# Tuning a minibinder against a NIPSNAP family protein

The target is a NIPSNAP family protein from Microbacterium yannicii, possibly one domain of it: MPASGPPPGRRRRAAKRAPDPASRPADVVDAPGDTAEVRHNRSRAGRSLAGSTDERSPMITIHLRYEIDPEKLEEFTQYGREWIRLVNRLGGTHHGYFMPSEGDSDEAFALFTFPSMAEYEAYRIASRTDPECVAAFQFARDTQCIRRYERRFQTPVFD

The starting binder has 63 residues: RKIKYLDDETYDRLKKMYFKLLEKAKKKGDLTDKTFEKIFKKMIKKNDNPEDVEDFFYQFFMQ

Here is the predicted structure of the unmutated complex.
Amino acid sequence: MPASGPPPGRRRRAAKRAPDPASRPADVVDAPGDTAEVRHNRSRAGRSLAGSTDERSPMITIHLRYEIDPEKLEEFTQYGREWIRLVNRLGGTHHGYFMPSEGDSDEAFALFTFPSMAEYEAYRIASRTDPECVAAFQFARDTQCIRRYERRFQTPVFD
Amino acid sequence: RKIKYLDDETYDRLKKMYFKLLEKAKKKGDLTDKTFEKIFKKMIKKNDNPEDVEDFFYQFFMQ
């Protein structure tokens, strides 16, 4: 039996189980913690004003890791400066963008904190219609400075 | 996940569709996470290529 042509190569190899497009809003979720438990618990628990101070969601830091086009560092820097302002205007505390320096030339990070997951969620809803946020999203689209991003949620430890 | 940038024509069409649905939803009441889930599902139903809608949302909300 000859080691004949590349039978696997002939078949269209589906990317490793591409996301199910029709019924999956998961690719559009803002954060993993937003999808089920936080949203459900917040809507139920928010009606009690007499509860203990522990009924509020804990402070949350959003950690964005970007893979950027290294030929577009100036554009990405402009994107970052705008989002520092926008996050601060919409109720967060932005800790800054951290650009490539030594090492990899295409990796950057941003961190910002909200007083609670609920306030983060309100910020996300507002940002989807805010004209300045929409313009900032359009700028990232127009420049294509971002190749990949990942969003994580972390509990901050401050002084 | 790597961003798959849509061509300008598709992006602009989906952006217009998104904001049309968004404006309609704003007139009905407060926006919630469920509002955006409904908009996403409706855009999936209205488009022959649902992957384009997924790519639109991923690149449009990438902050």

The site spans target helices bearing R128, F137 and R141, a loop around I146, and a strand from R147 to R151. The binder meets it with three helices and both terminal loops.

Nothing here is measured: all structures and binding effects come from a model. Each step makes one or two swaps in the incumbent, the best binder so far.

## Step 1: Y5R

Q: What does Y5R do in the binder's N-terminal loop?

A: The variant is predicted to bind far more weakly and is dropped. Y5 rests against target R141 and Q144 and hydrogen-bonds to the I146 backbone. With arginine, no reliable pose emerges, plausibly because a ring is lost and a positive charge arrives beside target R141.

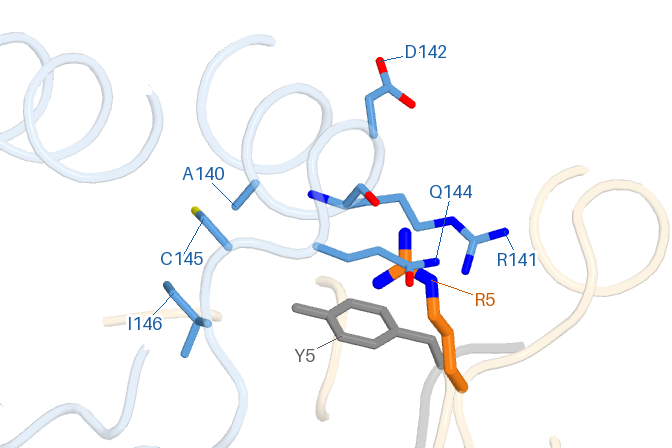
Y5R on the earlier pose near target R141, Q144 and I146, with the old side chain gray, the new orange and target residues blue. In every panel, a dashed line is a polar contact in that particular model; the text counts only contacts that most of the models share.

## Step 2: Y58A and F61N

Q: How does Y58A in helix 3 fare with F61N just beyond it?

A: Predicted affinity is far lower, so the incumbent stays. Y58 packs and hydrogen-bonds with target Y149, while F61 lies against target R128 and F137. Losing both rings leaves the placement uncertain, and their separate effects are unknown.

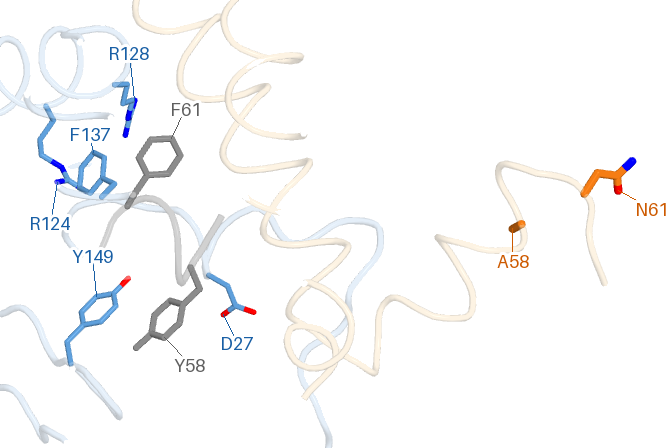
Y58A and F61N on the earlier pose, with target R128, F137 and Y149.

## Step 3: K2E

Q: What follows from K2E, a charge reversal near the N-terminus?

A: This design is predicted to bind more tightly and becomes the incumbent. Either side chain only grazes target R147 and R148, so the likely benefit is the removal of a positive charge near two arginines. The pose also shifts, separating binder D33 from the like-charged target E121.

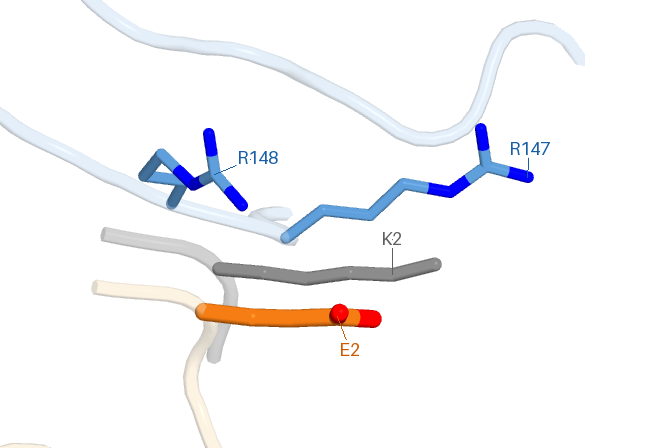
K2E with target R147 and R148.

## Step 4: Q59E and Q63R

Q: What happens with Q59E in helix 3 and Q63R at the C-terminus?

A: The pair is computed to be highly unfavorable and is discarded. Q59 only brushes target R141, but Q63 now hydrogen-bonds to target Y66, Y79 and Y97 and sits against W83 and F137. Arginine may fit that pocket poorly, though no dependable pose is available to show it.

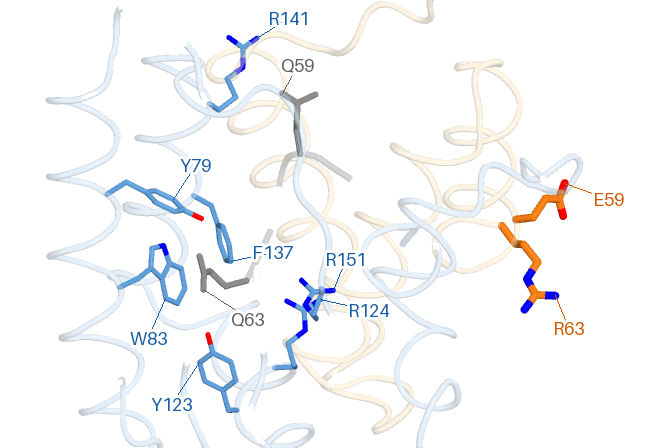
Q59E and Q63R on the earlier pose, with target Y79, W83, F137 and R141.

## Step 5: V53N and Y58L

Q: How does helix 3 respond to V53N and Y58L?

A: Binding is predicted to be much weaker, and neither swap is kept. V53 has no consistent target contact, whereas Y58 engages target Y149. The variant has no clear placement; a polar residue at 53 could disturb the binder's own fold, so Y58L need not be the cause.

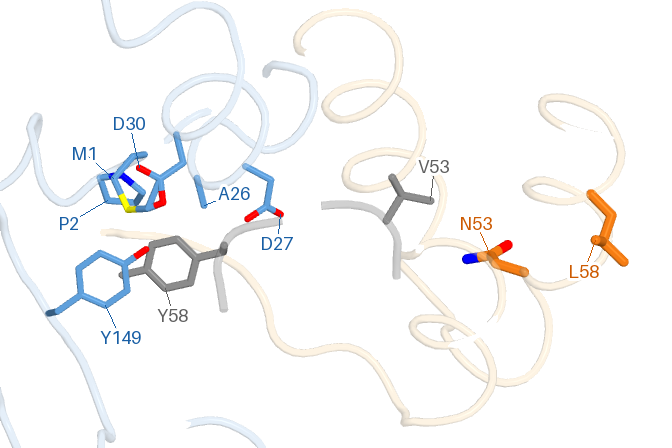
V53N and Y58L on the earlier pose, with target D27 and Y149.

## Step 6: F60L and Q63F

Q: What about F60L in helix 3 together with Q63F?

A: These swaps are expected to reduce affinity sharply and are set aside. F60 leans on target F137, and Q63 bonds to the three pocket tyrosines. Phenylalanine cannot make those side-chain hydrogen bonds, which may contribute, but the new pose is too uncertain to tell.

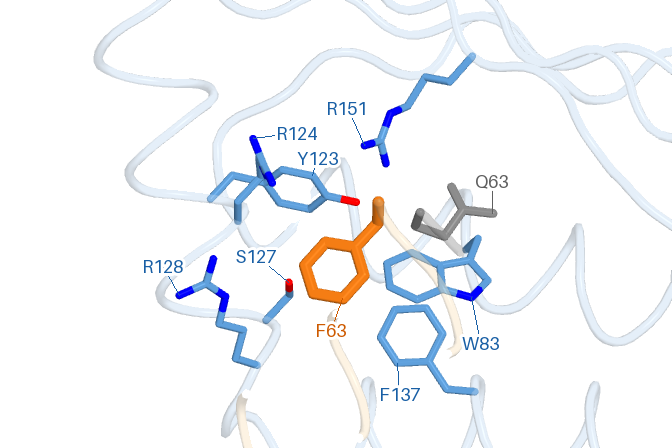
Q63F with target W83, Y123, R124 and F137.

## Step 7: K4R and M62V

Q: What comes of K4R and M62V, one in each terminal loop?

A: Predicted affinity falls steeply, and the incumbent stands. K4 makes no lasting target contact, while M62 fits against target A140, I146 and Y149. Valine may be too short for that patch, although the variant yields no trustworthy pose and K4R could also matter.

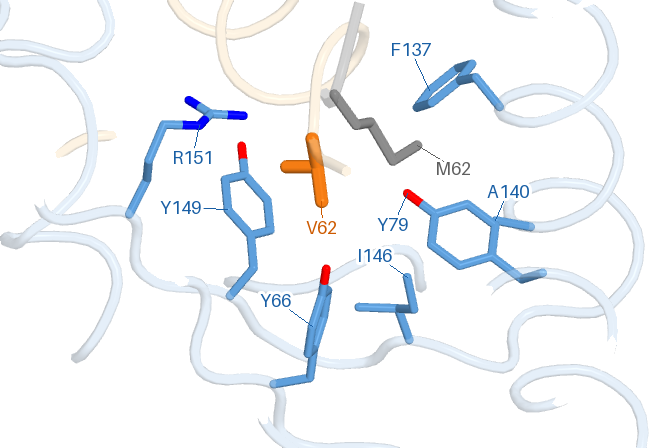
M62V with target A140, I146 and Y149.

## Step 8: E54Y

Q: What does E54Y do in helix 3?

A: It is computed to be unfavorable and is not kept. E54 has no regular partner, whereas the tyrosine reaches target R24 and P25, and in the shifted pose binder Q59 bonds to target R141. These added contacts do not explain the decline.

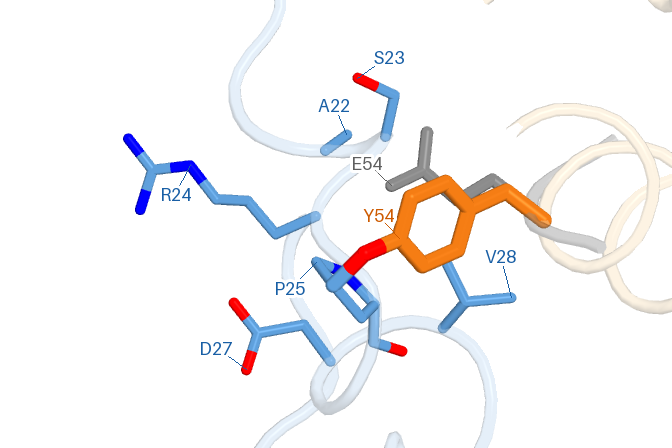
E54Y with target R24 and P25.

## Step 9: E2R and E54N

Q: How do E2R and E54N fare together?

A: The variant is predicted to bind much more weakly and is dropped. Binder E2 skims target R147 and R148, and E54 has no stable contact. No convincing pose forms, perhaps because the swaps make the binder more positive against an arginine-rich site.

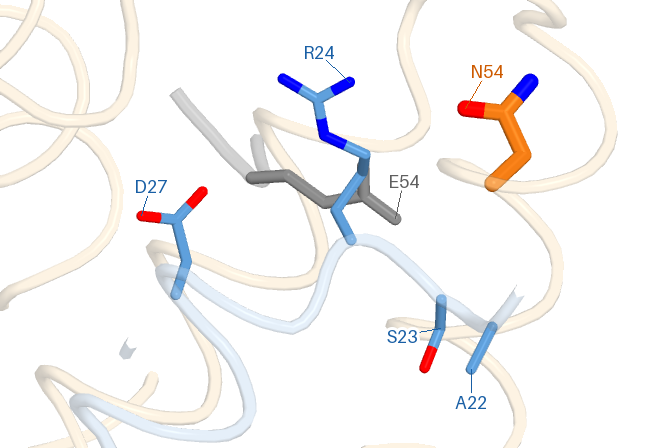
E54N on the earlier pose, with target R24 and D27.

## Step 10: L6D

Q: What is the effect of L6D in the N-terminal loop?

A: It is expected to reduce affinity greatly, so leucine stays. L6 bonds to target R141 through its backbone, which aspartate could also do, yet the variant finds no reliable pose. The leucine side chain may support the binder's own structure.

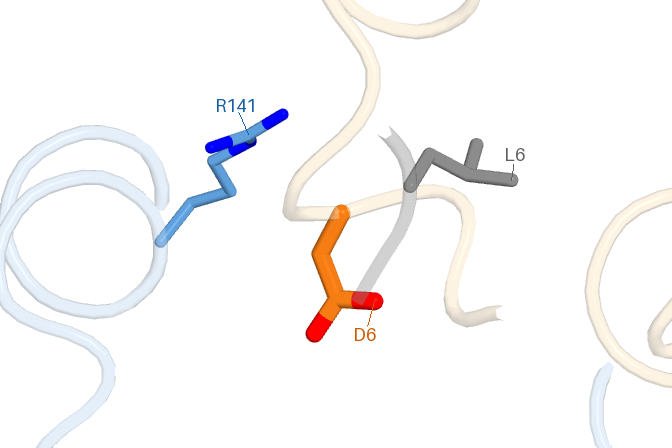
L6D on the earlier pose, with target R141.

## Step 11: R1K

Q: What does R1K do at the N-terminus?

A: Predicted affinity is lower, and arginine remains. Both residues are positive and make only glancing contact with target R148 and Y149. The pose moves, but the contacts offer no explanation.

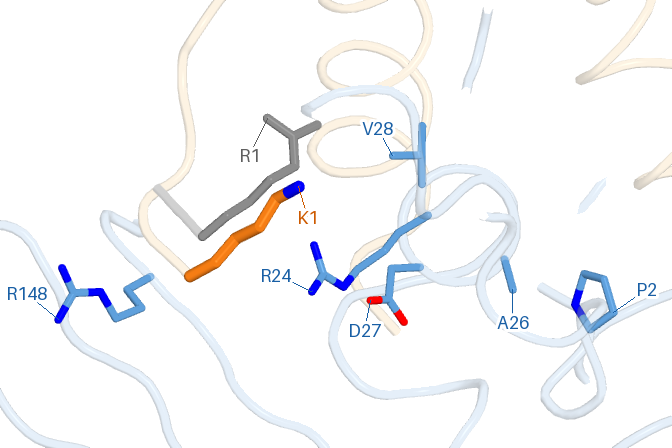
R1K with target D27, V28 and R148.

## Step 12: Y11F and L22V

Q: How does helix 1 take Y11F and L22V?

A: Together they are expected to enhance affinity, and both join the incumbent. F11 keeps the tyrosine's packing on target R141 but leaves Q138, which binder F60 picks up as the pose shifts. V22 touches target T129 as leucine did. The trimmed side chains may seat better, though neither earns the credit alone.

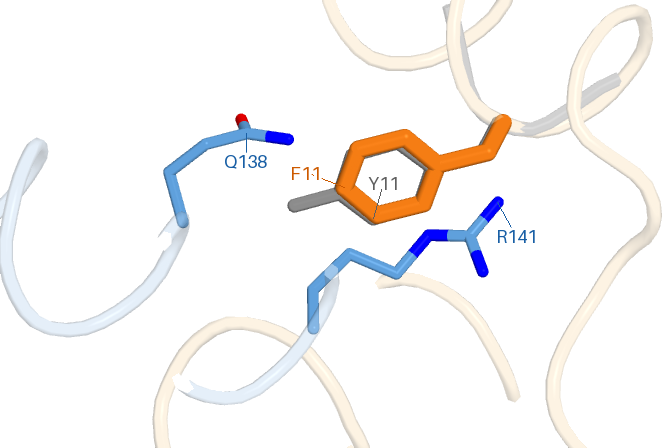
Y11F with target Q138 and R141.

## Step 13: R1H and F61A

Q: What results from R1H and F61A in the terminal loops?

A: The design is predicted to bind more weakly and is set aside. H1 gains a backbone pairing with target Y149, and A61 makes backbone bonds to target Y149 and R151. However, the F61 ring's packing on target R128 and F137 disappears, as does binder M62's bond to target R151. Those losses may outweigh the gains.

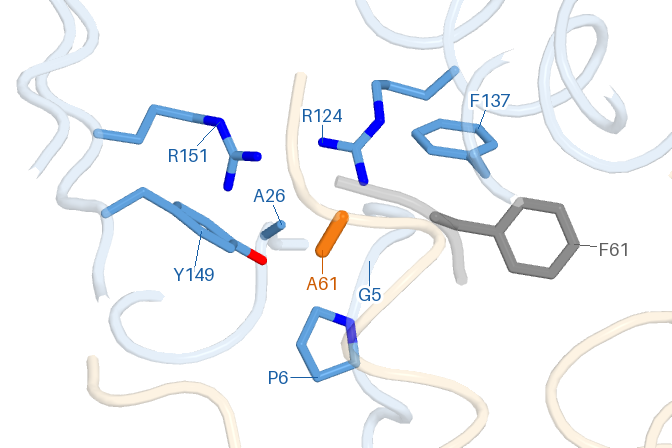
F61A with target R124, F137, Y149 and R151.

## Step 14: Y5W and E54R

Q: What about Y5W in the N-terminal loop with E54R in helix 3?

A: This pair is computed to be strongly unfavorable and is discarded. Tryptophan lacks the hydroxyl with which Y5 bonds to the target I146 backbone, and position 54, without a steady partner, turns positive. Either could explain why no firm pose results.

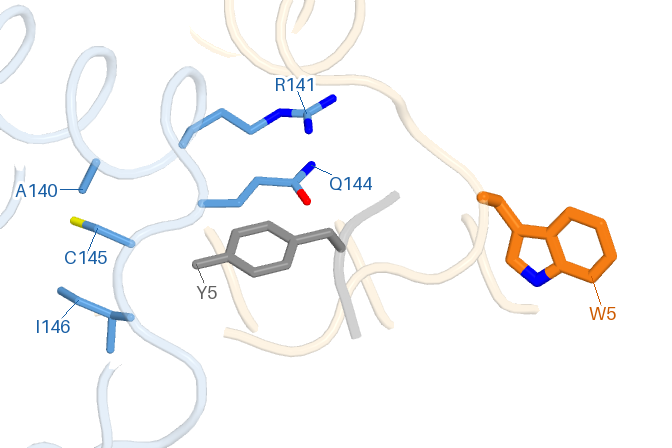
Y5W on the earlier pose, with target R141, Q144 and I146.

## Step 15: F36L and Y58G

Q: What do F36L in helix 2 and Y58G in helix 3 do?

A: Predicted affinity is about unchanged, so the incumbent holds. In a shifted pose, L36 touches target I125, where F36 lay on R128 and T129. G58 loses the side-chain contacts with target Y149 but keeps the backbone bond. The Y58 ring thus looks dispensable here, which cautions against blaming its loss for steps 2 and 5.

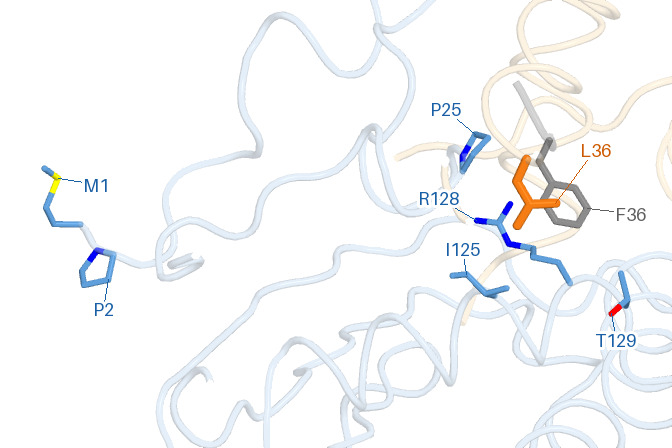
F36L with target I125, R128 and T129.

## Step 16: Y18F and M62I

Q: How do Y18F in helix 1 and M62I in the C-terminal loop fare?

A: The variant is predicted to bind more tightly and takes over as incumbent. F18 gives up the tyrosine's bond to the target R128 backbone. I62 retains methionine's contacts with target I146, Y149 and R151, and its backbone, like that of binder F61, gains a bond to target R124. Binder Q63 loses side-chain bonds to target Y66 and Y97 but gains a backbone bond to Y79. A better-seated tail may be responsible, though the swaps are not tested separately.

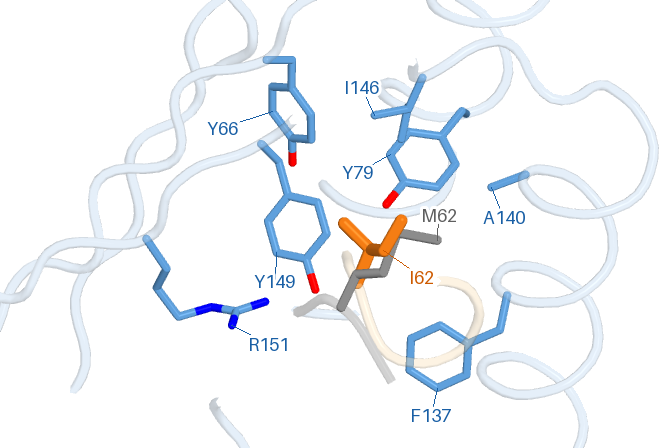
M62I with target I146, Y149 and R151.

## Step 17: R1E and Y5Q

Q: What follows from R1E and Y5Q in the N-terminal loop?

A: Affinity is predicted to be lower, and neither is kept. R1 now pairs its backbone with target Y149, whereas E1 bonds to target R148. Q5 still touches target Q144 but loses the bond to I146, and binder I3 slips off target Y149. The loop's hold on the strand appears to loosen.

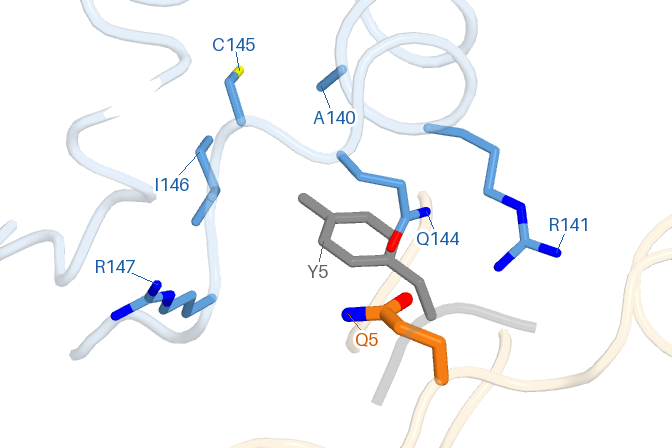
Y5Q with target Q144, I146 and R147.

## Step 18: E2I

Q: What does E2I do near the N-terminus?

A: It is computed to be roughly neutral, so E2 stays. Isoleucine packs against target R148, which glutamate only grazes. This suggests that avoiding positive charge here matters more than supplying a negative one.

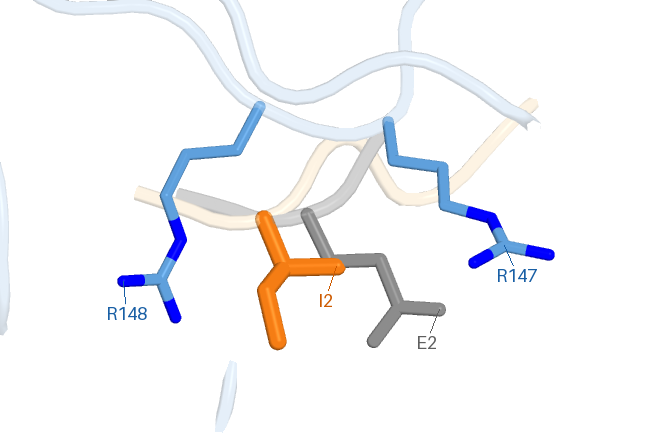
E2I with target R147 and R148.

## The resulting design

The best design carries K2E, Y11F, Y18F, L22V and M62I, and is predicted to bind far more tightly than the start, with a confidently modelled interface: REIKYLDDETFDRLKKMFFKLVEKAKKKGDLTDKTFEKIFKKMIKKNDNPEDVEDFFYQFFIQ

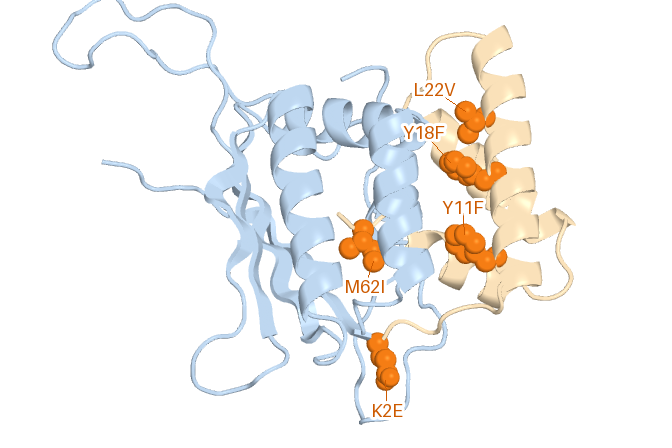
The whole final complex, target pale blue and binder pale orange, with side chains that differ from the start as orange spheres.

## What this target wants

The predictions favor a binder that grips with both ends. At the N-terminus, binder R1 and I3 pair their backbones with target Y149 and R147, while Y5 supplies a ring against target Q144 and a hydroxyl for the I146 backbone. Position 2 does best with an acidic or nonpolar side chain.

At the C-terminus, the favored arrangement puts aromatics at 60 and 61 against target F137, isoleucine at 62 against target I146 and Y149, and glutamine at 63 in the pocket lined by target W83 and three tyrosines. Between the ends, binder D8 forms a salt bridge with target R141 and F11 packs against it. Binder positions 36 and 58 tolerate smaller residues in the one pairing that holds its predicted affinity.

The predictions argue against positive charge at 2 or 5, aspartate at 6, and tyrosine at 54. Replacing Q63, shrinking F61 or putting valine at 62 also looks risky, though that evidence comes only from paired swaps.